An aspartate on the helical face of the Enterococcus ribosomal processing cysteine protease Prp made the only salt bridge to our starting design, an 80-residue minibinder. All the structures and outcomes here were computed, so any claim about binding is a prediction from a modeled interface.

The target sequence was MIKATFIKSNGSYISYEITGHAHYAEPGKDIVCAGVSTLFITITNQLLCKSYVKLQDKKVSILNPDEIDNALVEALLCGLYDIQQNYPNYVSVEVSKKWTANMKYAVHGYSKTFHSRDEAIKFAESVSVSRSRVLMICPPGLLQKNFDRGKLVAEKTR

The binder began as GRERRRASSPIFRAFFRAIQRAARILSRLAEKDPRARRRLRRALERFQSAFNELAEASGADDSDPRRFRSWIARLLRRLR

Computed backbone of the complex, before any changes:
């Protein structure tokens, strides 16, 4: 079975992933796999025009999605729903809604939150000087940034 | 799912509807933003190419692929 999972946060799609195989027919003759793969690749290539979109295997992450990004993801989602409707035993589509701080940035271990990425980075840098490690949480579904002694030390997306 | 028309109609219909939805949403945005217009044009060109590949792989009937290609071509002409 193909599993397609979308994560929606605060009205925006921040990630989607395709896993598994339809097993509808033999490899090379499986029109369900071909249809899902073609739709996924076609939409994903349009999103990858932006530097803030990452593809790793068949998982796509979208940092700060705009209206165009959301429209493209919504087209993919609707196409997969239509395929699922006709092939319910071969394709499963799920949308998970995650509660987020509404595009707020946070630093782990502190109650303070920020609407500005730069302010959150400056705060994480400043508190990491007095501690051995400070984790900054970018909006959910994004790669996390770790700061140690005022320096970014892990998992850079930008 | 079943055997009847499954290889051509349901998959092509799903693809066609997905692209129509994307094009309608992006067209509304493109009225106000030249960047959105360029992205819409590129998306439609990529969709047309991908659809031709899918039709080739599936051995699909010409009627469904012709309607899709005609619609895309008309939309691309409007976008220049």
């Amino acid at each position: 079975m193909i599993k397609a999972t979308f994560i929606k946060s605060n009205g925006s799609y921040i990630s989607y992933e395709i896993t598994g195989h339809a097993h509808y027919a033999e490899p090379g003759k499986d029109i369900v796999c071909a249809g899902v793969s073609t739709l996924f690749i076609t939409i994903t290539n349009q999103l990858l025009c932006k530097s803030y979109v990452k593809l790793q295997d068949k998982k796509v992450s979208i940092l700060n999605p705009d209206e165009i990004d959301n429209a493209l993801v919504e087209a993919l989602l609707c196409g997969l729903y239509d395929i699922q409707q006709n092939y319910p035993n071969y394709v499963s589509v799920e949308v998970s809604k995650k509660w987020t701080a509404n595009m707020k940035y946070a630093v782990h271990g502190y109650s303070k939150t920020f609407h500005s990425r730069d302010e959150a980075i400056k705060f994480a840098e400043s508190v990491s000087v007095s501690r051995s490690r400070v984790l900054m949480i970018c909006p959910p579904g994004l790669l996390q940034k770790n700061f140690d002694r005022g320096k970014l030390v892990a998992e850079k997306t930008r | 799912g079943r055997e009847r028309r499954r290889a051509s109609s349901p998959i092509f219909r799903a693809f066609f509807r997905a692209i129509q939805r994307a094009a309608r949403i992006l067209s509304r945005l493109a009225e106000k933003d030249p960047r959105a217009r360029r992205r819409l044009r590129r998306a439609l060109e990529r969709f047309q190419s991908a659809f031709n590949e899918l039709a080739e792989a599936s051995g699909a009937d010409d009627s469904d692929p012709r309607r899709f290609r005609s619609w895309i071509a008309r939309l691309l002409r409007r976008l220049r």

That aspartate, Asp82, paired with binder Arg17. The binder's first helix ran from the target's Tyr87 across Leu39 to Ile68, while its second lay along Ala34, Thr42 and Gln46. Each variant was built on the incumbent, the best design so far, and compared with it.

Asp64 to Ala left the score essentially unchanged. This position, on the binder's third helix, held no lasting contact with the target either with or without its charge.

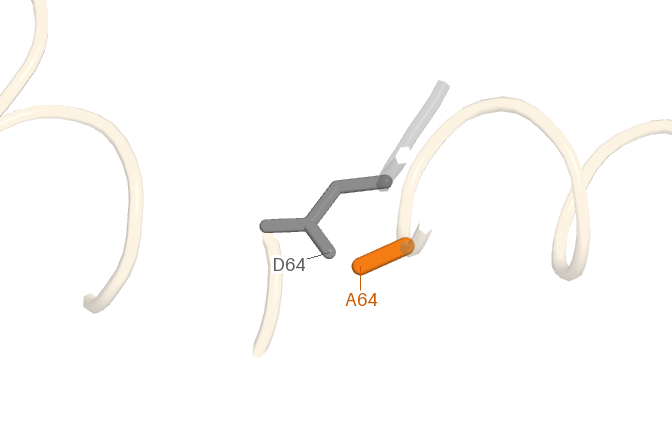
Asp64 to Ala has no target residue nearby; close-ups show old side chains in gray, new ones in orange and target residues in blue. Dashes in these pictures mark polar contacts in a single prediction; the discussion ignores those that don't recur across predictions.

Arg6 to Gln with Phe15 to Gln was computed to be neutral. Position 6 stayed free of the target. Gln15 kept the phenylalanine's packing against the target's Thr38 and Leu39 and added a hydrogen bond to the Gly35 backbone, perhaps offsetting the lost ring.

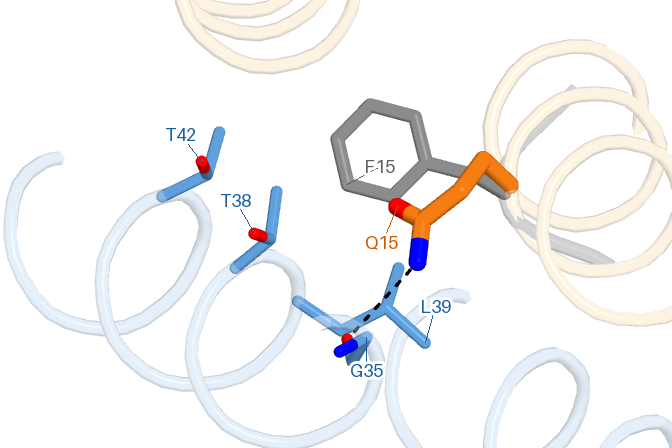
Phe15 to Gln is shown with target Gly35, Thr38, Leu39 and Thr42.

Arg17 to Asn, Ala18 to Val and Leu26 to Met together scored level with the incumbent. The short, uncharged Asn17 gave up the salt bridge to target Asp82. Val18 reached beyond the target's Leu39 to Ala75 and Gly79, and Met26 settled against Leu72, so extra packing may have compensated.

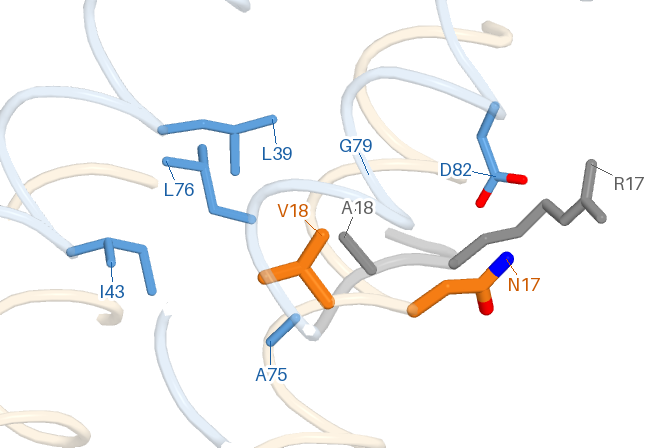
Ala18 to Val and Arg17 to Asn appear with target Leu39, Ala75, Gly79 and Asp82.

Pro10 to Asn, Ala14 to Gly and Arg39 to Met were computed to be strongly unfavorable, leaving no reliable pose. Pro10 had rested on the target's Asn86 and Tyr87, Ala14 on Asp82 and Ile83, and Arg39 had grazed Gln46 and Lys50. Glycine removes a methyl group and loosens helices, making it a plausible but unproven cause.

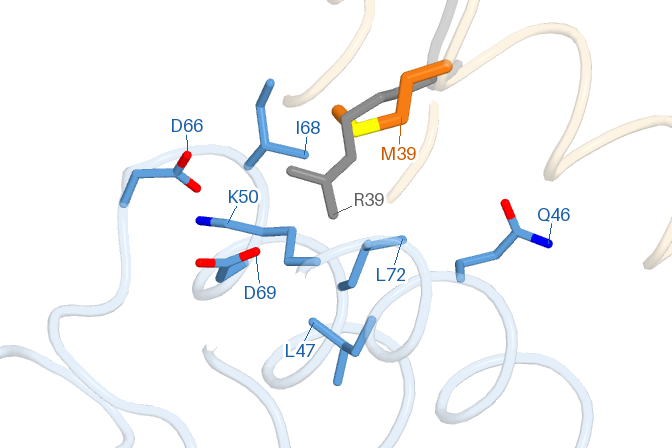
Arg39 to Met, laid onto the earlier design's pose, is shown near target Gln46, Lys50, Ile68 and Leu72.

Arg21 to Asn, Leu26 to Met and Phe47 to Tyr made no appreciable difference to the score. Asn21 lost the arginine's contact with target Cys78. Met26 again met the target's Leu72, and Tyr47 touched Gln46 as well as Thr42, so gains and losses may have canceled.

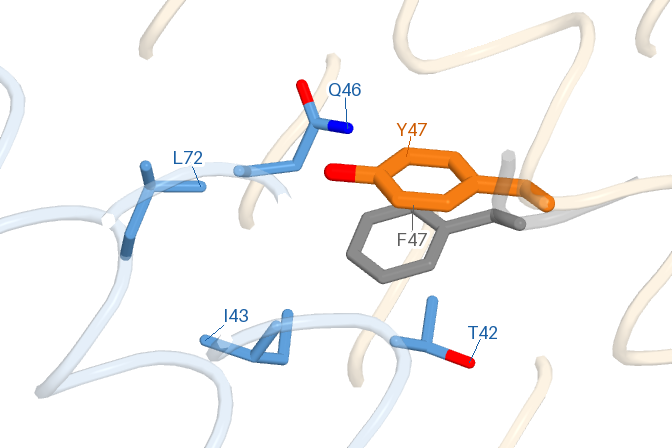
Phe47 to Tyr appears beside target Thr42, Ile43, Gln46 and Leu72.

With Ala14 to Gly, Leu26 to Asp and Leu29 to Phe, the variant was far inferior by the score and could not be placed with confidence. Besides removing the methyl at 14, it put a charge near the target's hydrophobic Ile68 and Leu72, and a ring where Leu29 had fitted against Ile68. Any of these could have been costly.

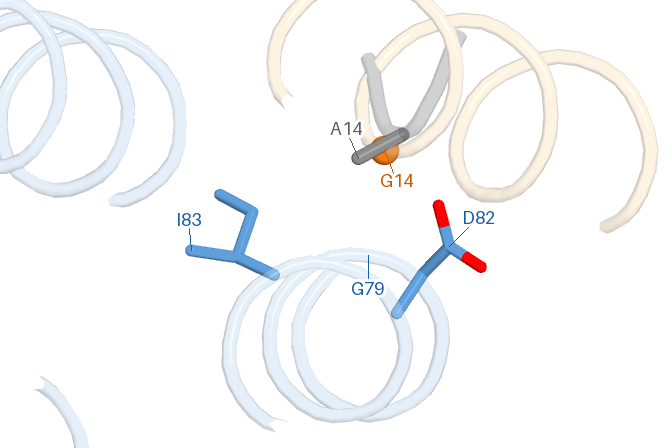
Ala14 to Gly is shown against target Gly79, Asp82 and Ile83.

Arg35 to Val, Arg42 to Asn and Ser58 to Thr were neutral by the score. Positions 35 and 42 had no stable partner before or after. Threonine's extra methyl firmed up a marginal contact with target Ile31, without a net benefit.

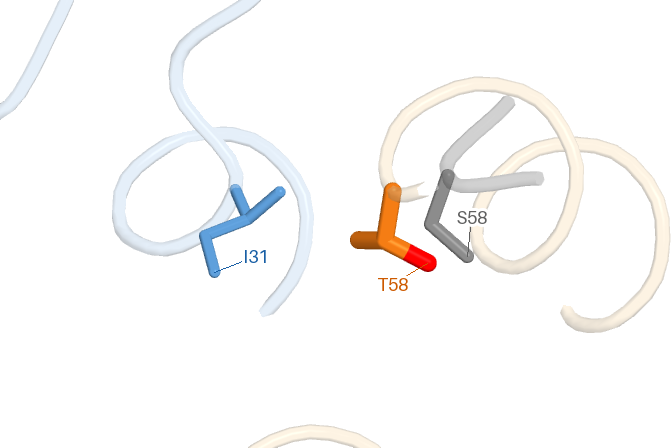
Ser58 to Thr appears next to target Ile31.

Ile11 to Trp, Ala14 to Phe and Ala50 to His were computed to be unfavorable, and the pose became uncertain. Ile11 had nestled among the target's Ile31, Ile83 and Tyr87, while the alanines lay near Asp82 and Thr42, respectively. Three new rings probably demanded more room than the interface offered.

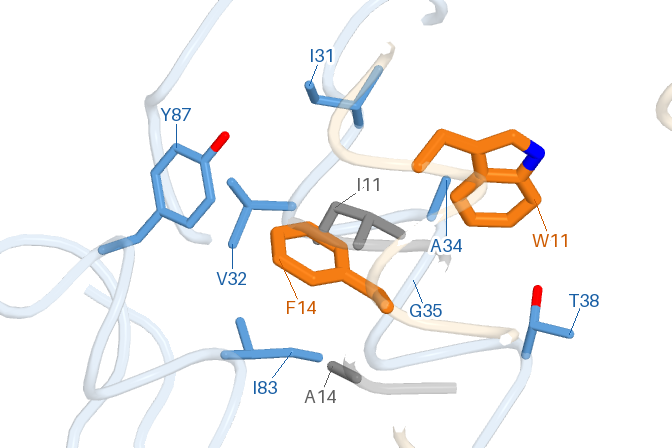
Ile11 to Trp and Ala14 to Phe are shown with target residues including Ile31, Gly35, Ile83 and Tyr87.

Arg6 to Ile, Ala18 to Ile and Ala50 to Gln proved much inferior by the score, with no dependable pose. Arg6 had lacked a partner, Ala18 had faced target Leu39, and Ala50 had skimmed Thr38 and Thr42. Crowding seemed possible at either alanine, although valine had been tolerated at 18.

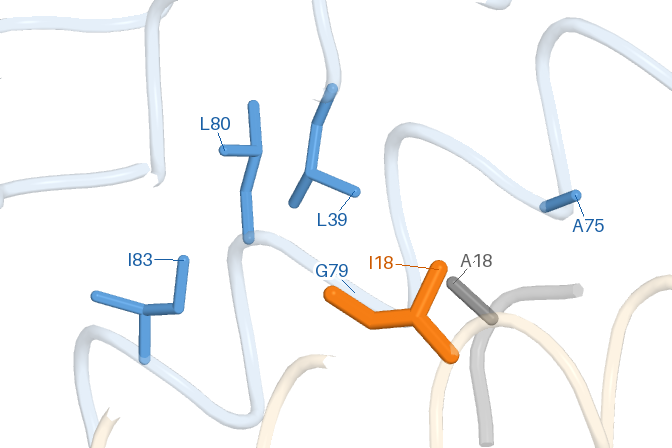
Ala18 to Ile appears among target Leu39, Ala75, Gly79 and Ile83.

Arg42 to Ser with Ala50 to Asp was computed to be favorable, and the pair entered the incumbent. Ser42 brushed target Gln46, where the arginine had held nothing. Asp50 turned a faint contact into a hydrogen bond with target Thr42. A short carboxylate suits a nearby hydroxyl, though neither replacement was tested alone.

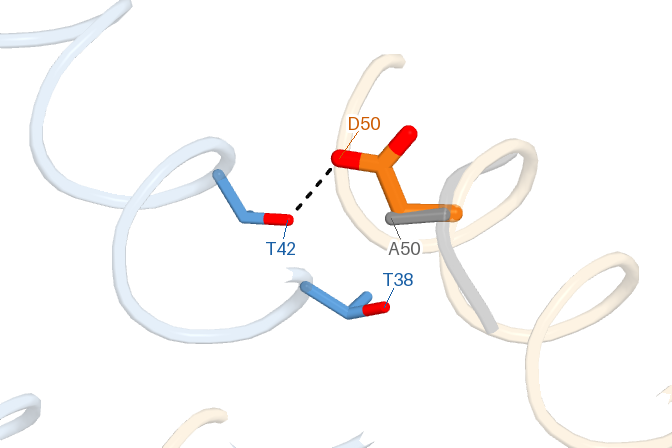
Ala50 to Asp is shown with target Thr38 and Thr42.

Ala22 to Lys and Leu54 to Glu came out far inferior by the score, without a trustworthy pose. Ala22 had lain close to the target's Ala75, and Leu54 near Ile31, Ala34 and Gly35. Those nonpolar surroundings presumably offered little to stabilize a charge.

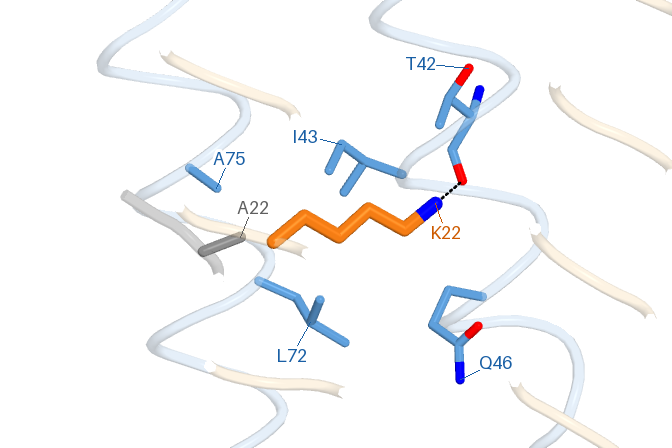
Ala22 to Lys appears with target Thr42, Ile43, Gln46, Leu72 and Ala75.

Arg21 to His, on its own, was computed to be about neutral and was not kept. In the incumbent, the arginine formed a salt bridge with target Glu74 and leaned on Cys78. Histidine simply packed against both, suggesting that this salt bridge was dispensable.

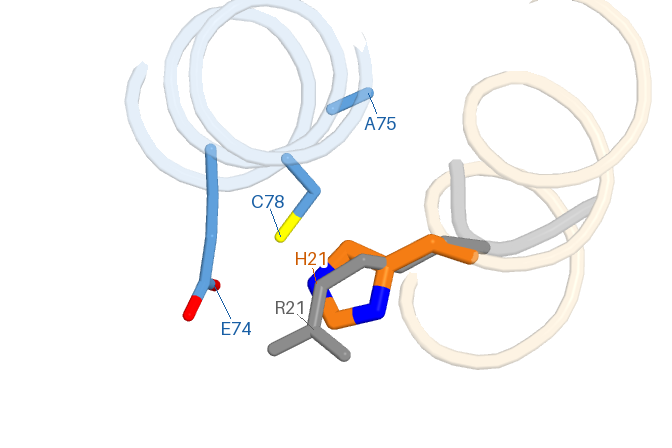
Arg21 to His is shown beside target Glu74, Ala75 and Cys78.

Ala14 to Arg, Ala22 to Leu and Ala43 to Gly were computed to be highly unfavorable, yielding no credible pose. The three alanines had faced the target's Asp82, Ala75 and Gln46, respectively. Enlarging the first two may have pushed the proteins apart, while glycine may have loosened the binder's second helix.

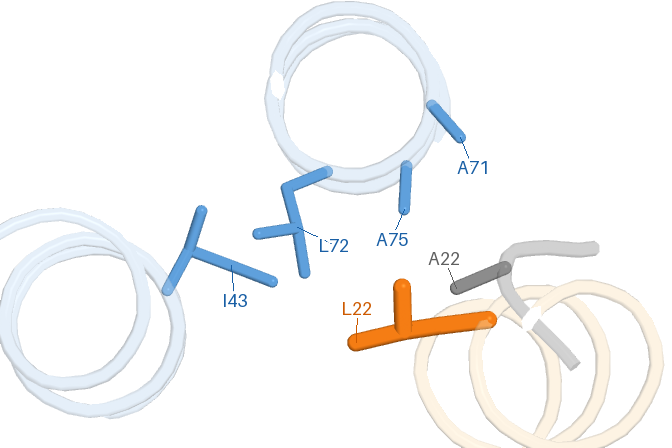
Ala22 to Leu appears among target Ile43, Ala71, Leu72 and Ala75.

The single replacement Ser58 to Ile was superior by the score and was carried forward. Both residues touched target Ile31, and binder Leu54 now also reached target Thr38. Isoleucine probably covered this hydrophobic spot more fully than serine or the threonine tried earlier.

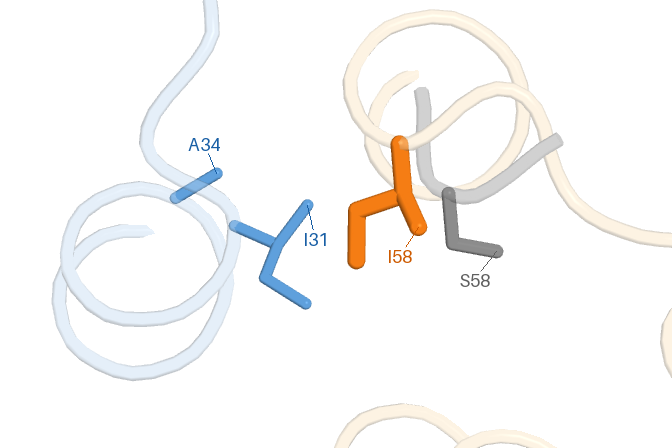
Ser58 to Ile is shown against target Ile31 and Ala34.

Arg21 to His, Ala43 to Leu and Phe47 to Met were computed to be favorable, and all three stayed. His21 added target Glu74 to the arginine's current partners, Ala75 and Cys78. Leu43 pressed on target Gln46, which alanine had only grazed, while Met47 drew back from Gln46 and Thr42, and binder Asp50 lost its hydrogen bond. Since histidine alone had been neutral, the benefit more likely came from the second helix.

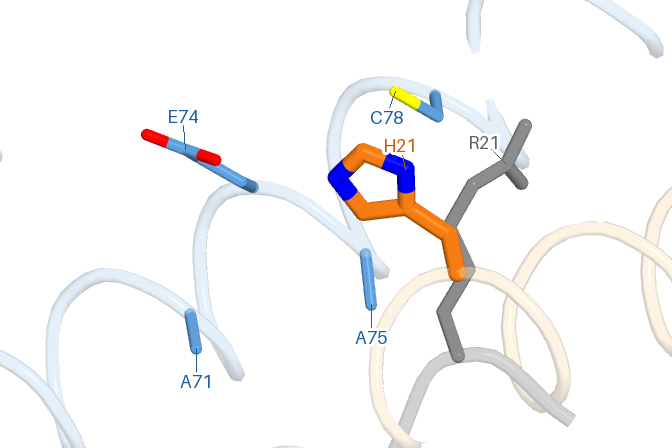
Arg21 to His appears with target Ala71, Glu74, Ala75 and Cys78.

Ser8 to Ile, Pro10 to Val and Arg39 to Ile produced a new incumbent, superior by the score. Ile8 made a fresh contact with target Ile31, as did binder Arg4 and Ala7. Val10 reached the target's Tyr87 as well as Asn86. Ile39 kept the arginine's packing on target Gln46 and Ile68 but lost Leu72 and a hydrogen bond to the Gln46 backbone. Better burial of Ile31 could explain the gain.

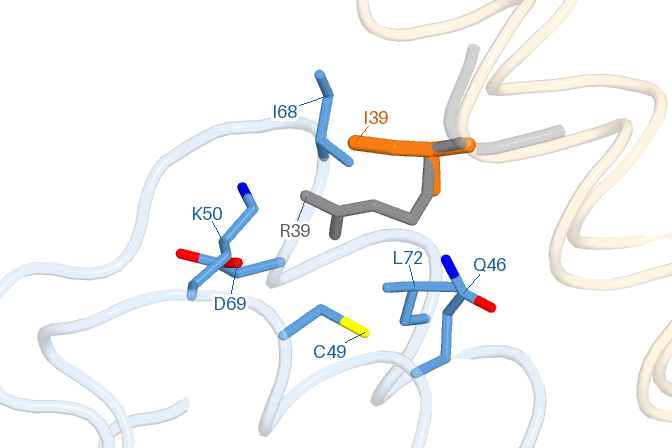
Arg39 to Ile is shown near target Gln46, Lys50, Ile68 and Leu72.

Ile11 to Val, Ile25 to Pro and Glu31 to Arg were markedly inferior by the score. The shorter Val11 traded target Ile83 for Ile31, and binder position 31 remained unengaged. Pro25 still touched target Ala71, but proline cannot donate a backbone hydrogen bond and may have distorted the first helix. Nearby, binder His21 lost a hydrogen bond to target Glu74.

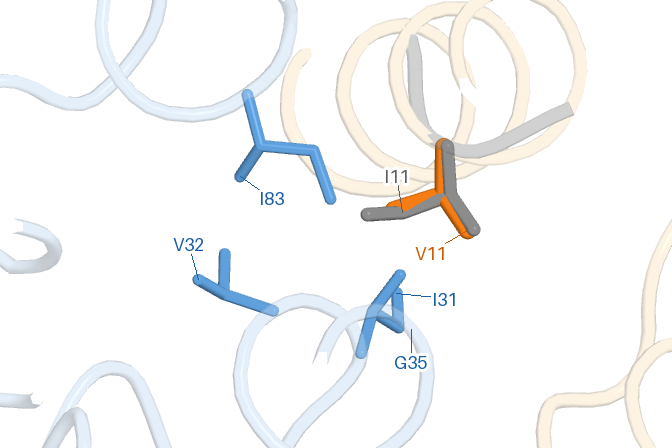
Ile11 to Val appears with target Ile31, Val32, Gly35 and Ile83.

Arg4 to Tyr, Ala7 to Leu and Ile39 to Leu were computed to be very unfavorable. Tyr4 stayed on target Ile31, Leu7 added Val32 and Tyr87 to the alanine's Tyr24 and Ile31, and the binder's new Leu39 picked up target Leu72. Binder Ile8 lost its hold on Ile31, but the contacts did not explain so large a drop.

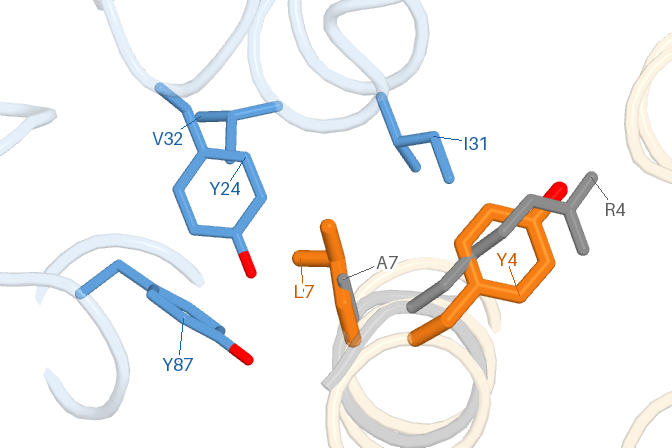
Ala7 to Leu and Arg4 to Tyr are shown with target Tyr24, Ile31, Val32 and Tyr87.

The best design overall was therefore the incumbent carrying Ile8, Val10, His21, Ile39, Ser42, Leu43, Met47, Asp50 and Ile58. It was far superior to the start by the score, with a confidently predicted interface in which Asp50 again bonded to target Thr42.

Its sequence was GRERRRAISVIFRAFFRAIQHAARILSRLAEKDPRARRILRSLLERMQSDFNELAEAIGADDSDPRRFRSWIARLLRRLR

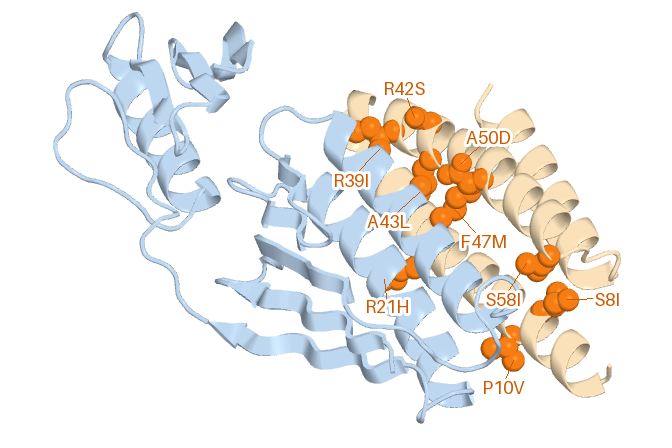
The whole final complex shows the target in pale blue, the binder in pale orange and side chains changed from the start as orange spheres.

So what did this target want? The predictions favored aliphatic side chains around its Ile31, most clearly isoleucine at binder position 58, accompanied by Ile8. Hydrophobic residues at binder positions 10, 11, 15 and 54 covered the surface from the target's Tyr87 to Leu39, and those at 25, 26, 29 and 39 covered Ile68 and Ala71. Along the target's polar Thr42 and Gln46, the predictions favored short hydrogen-bonding partners, Asp50 and Ser42, beside packing from Leu43. Binder Arg17 and His21 paired with the acidic Asp82 and Glu74, although both positions tolerated change.

The predictions also favored keeping alanine at binder positions 14 and 22, and a small residue at 18. They argued against glycine or proline within the contacting helices, charges facing nonpolar patches, and extra bulk at 7 or 11, though these warnings all came from combined replacements.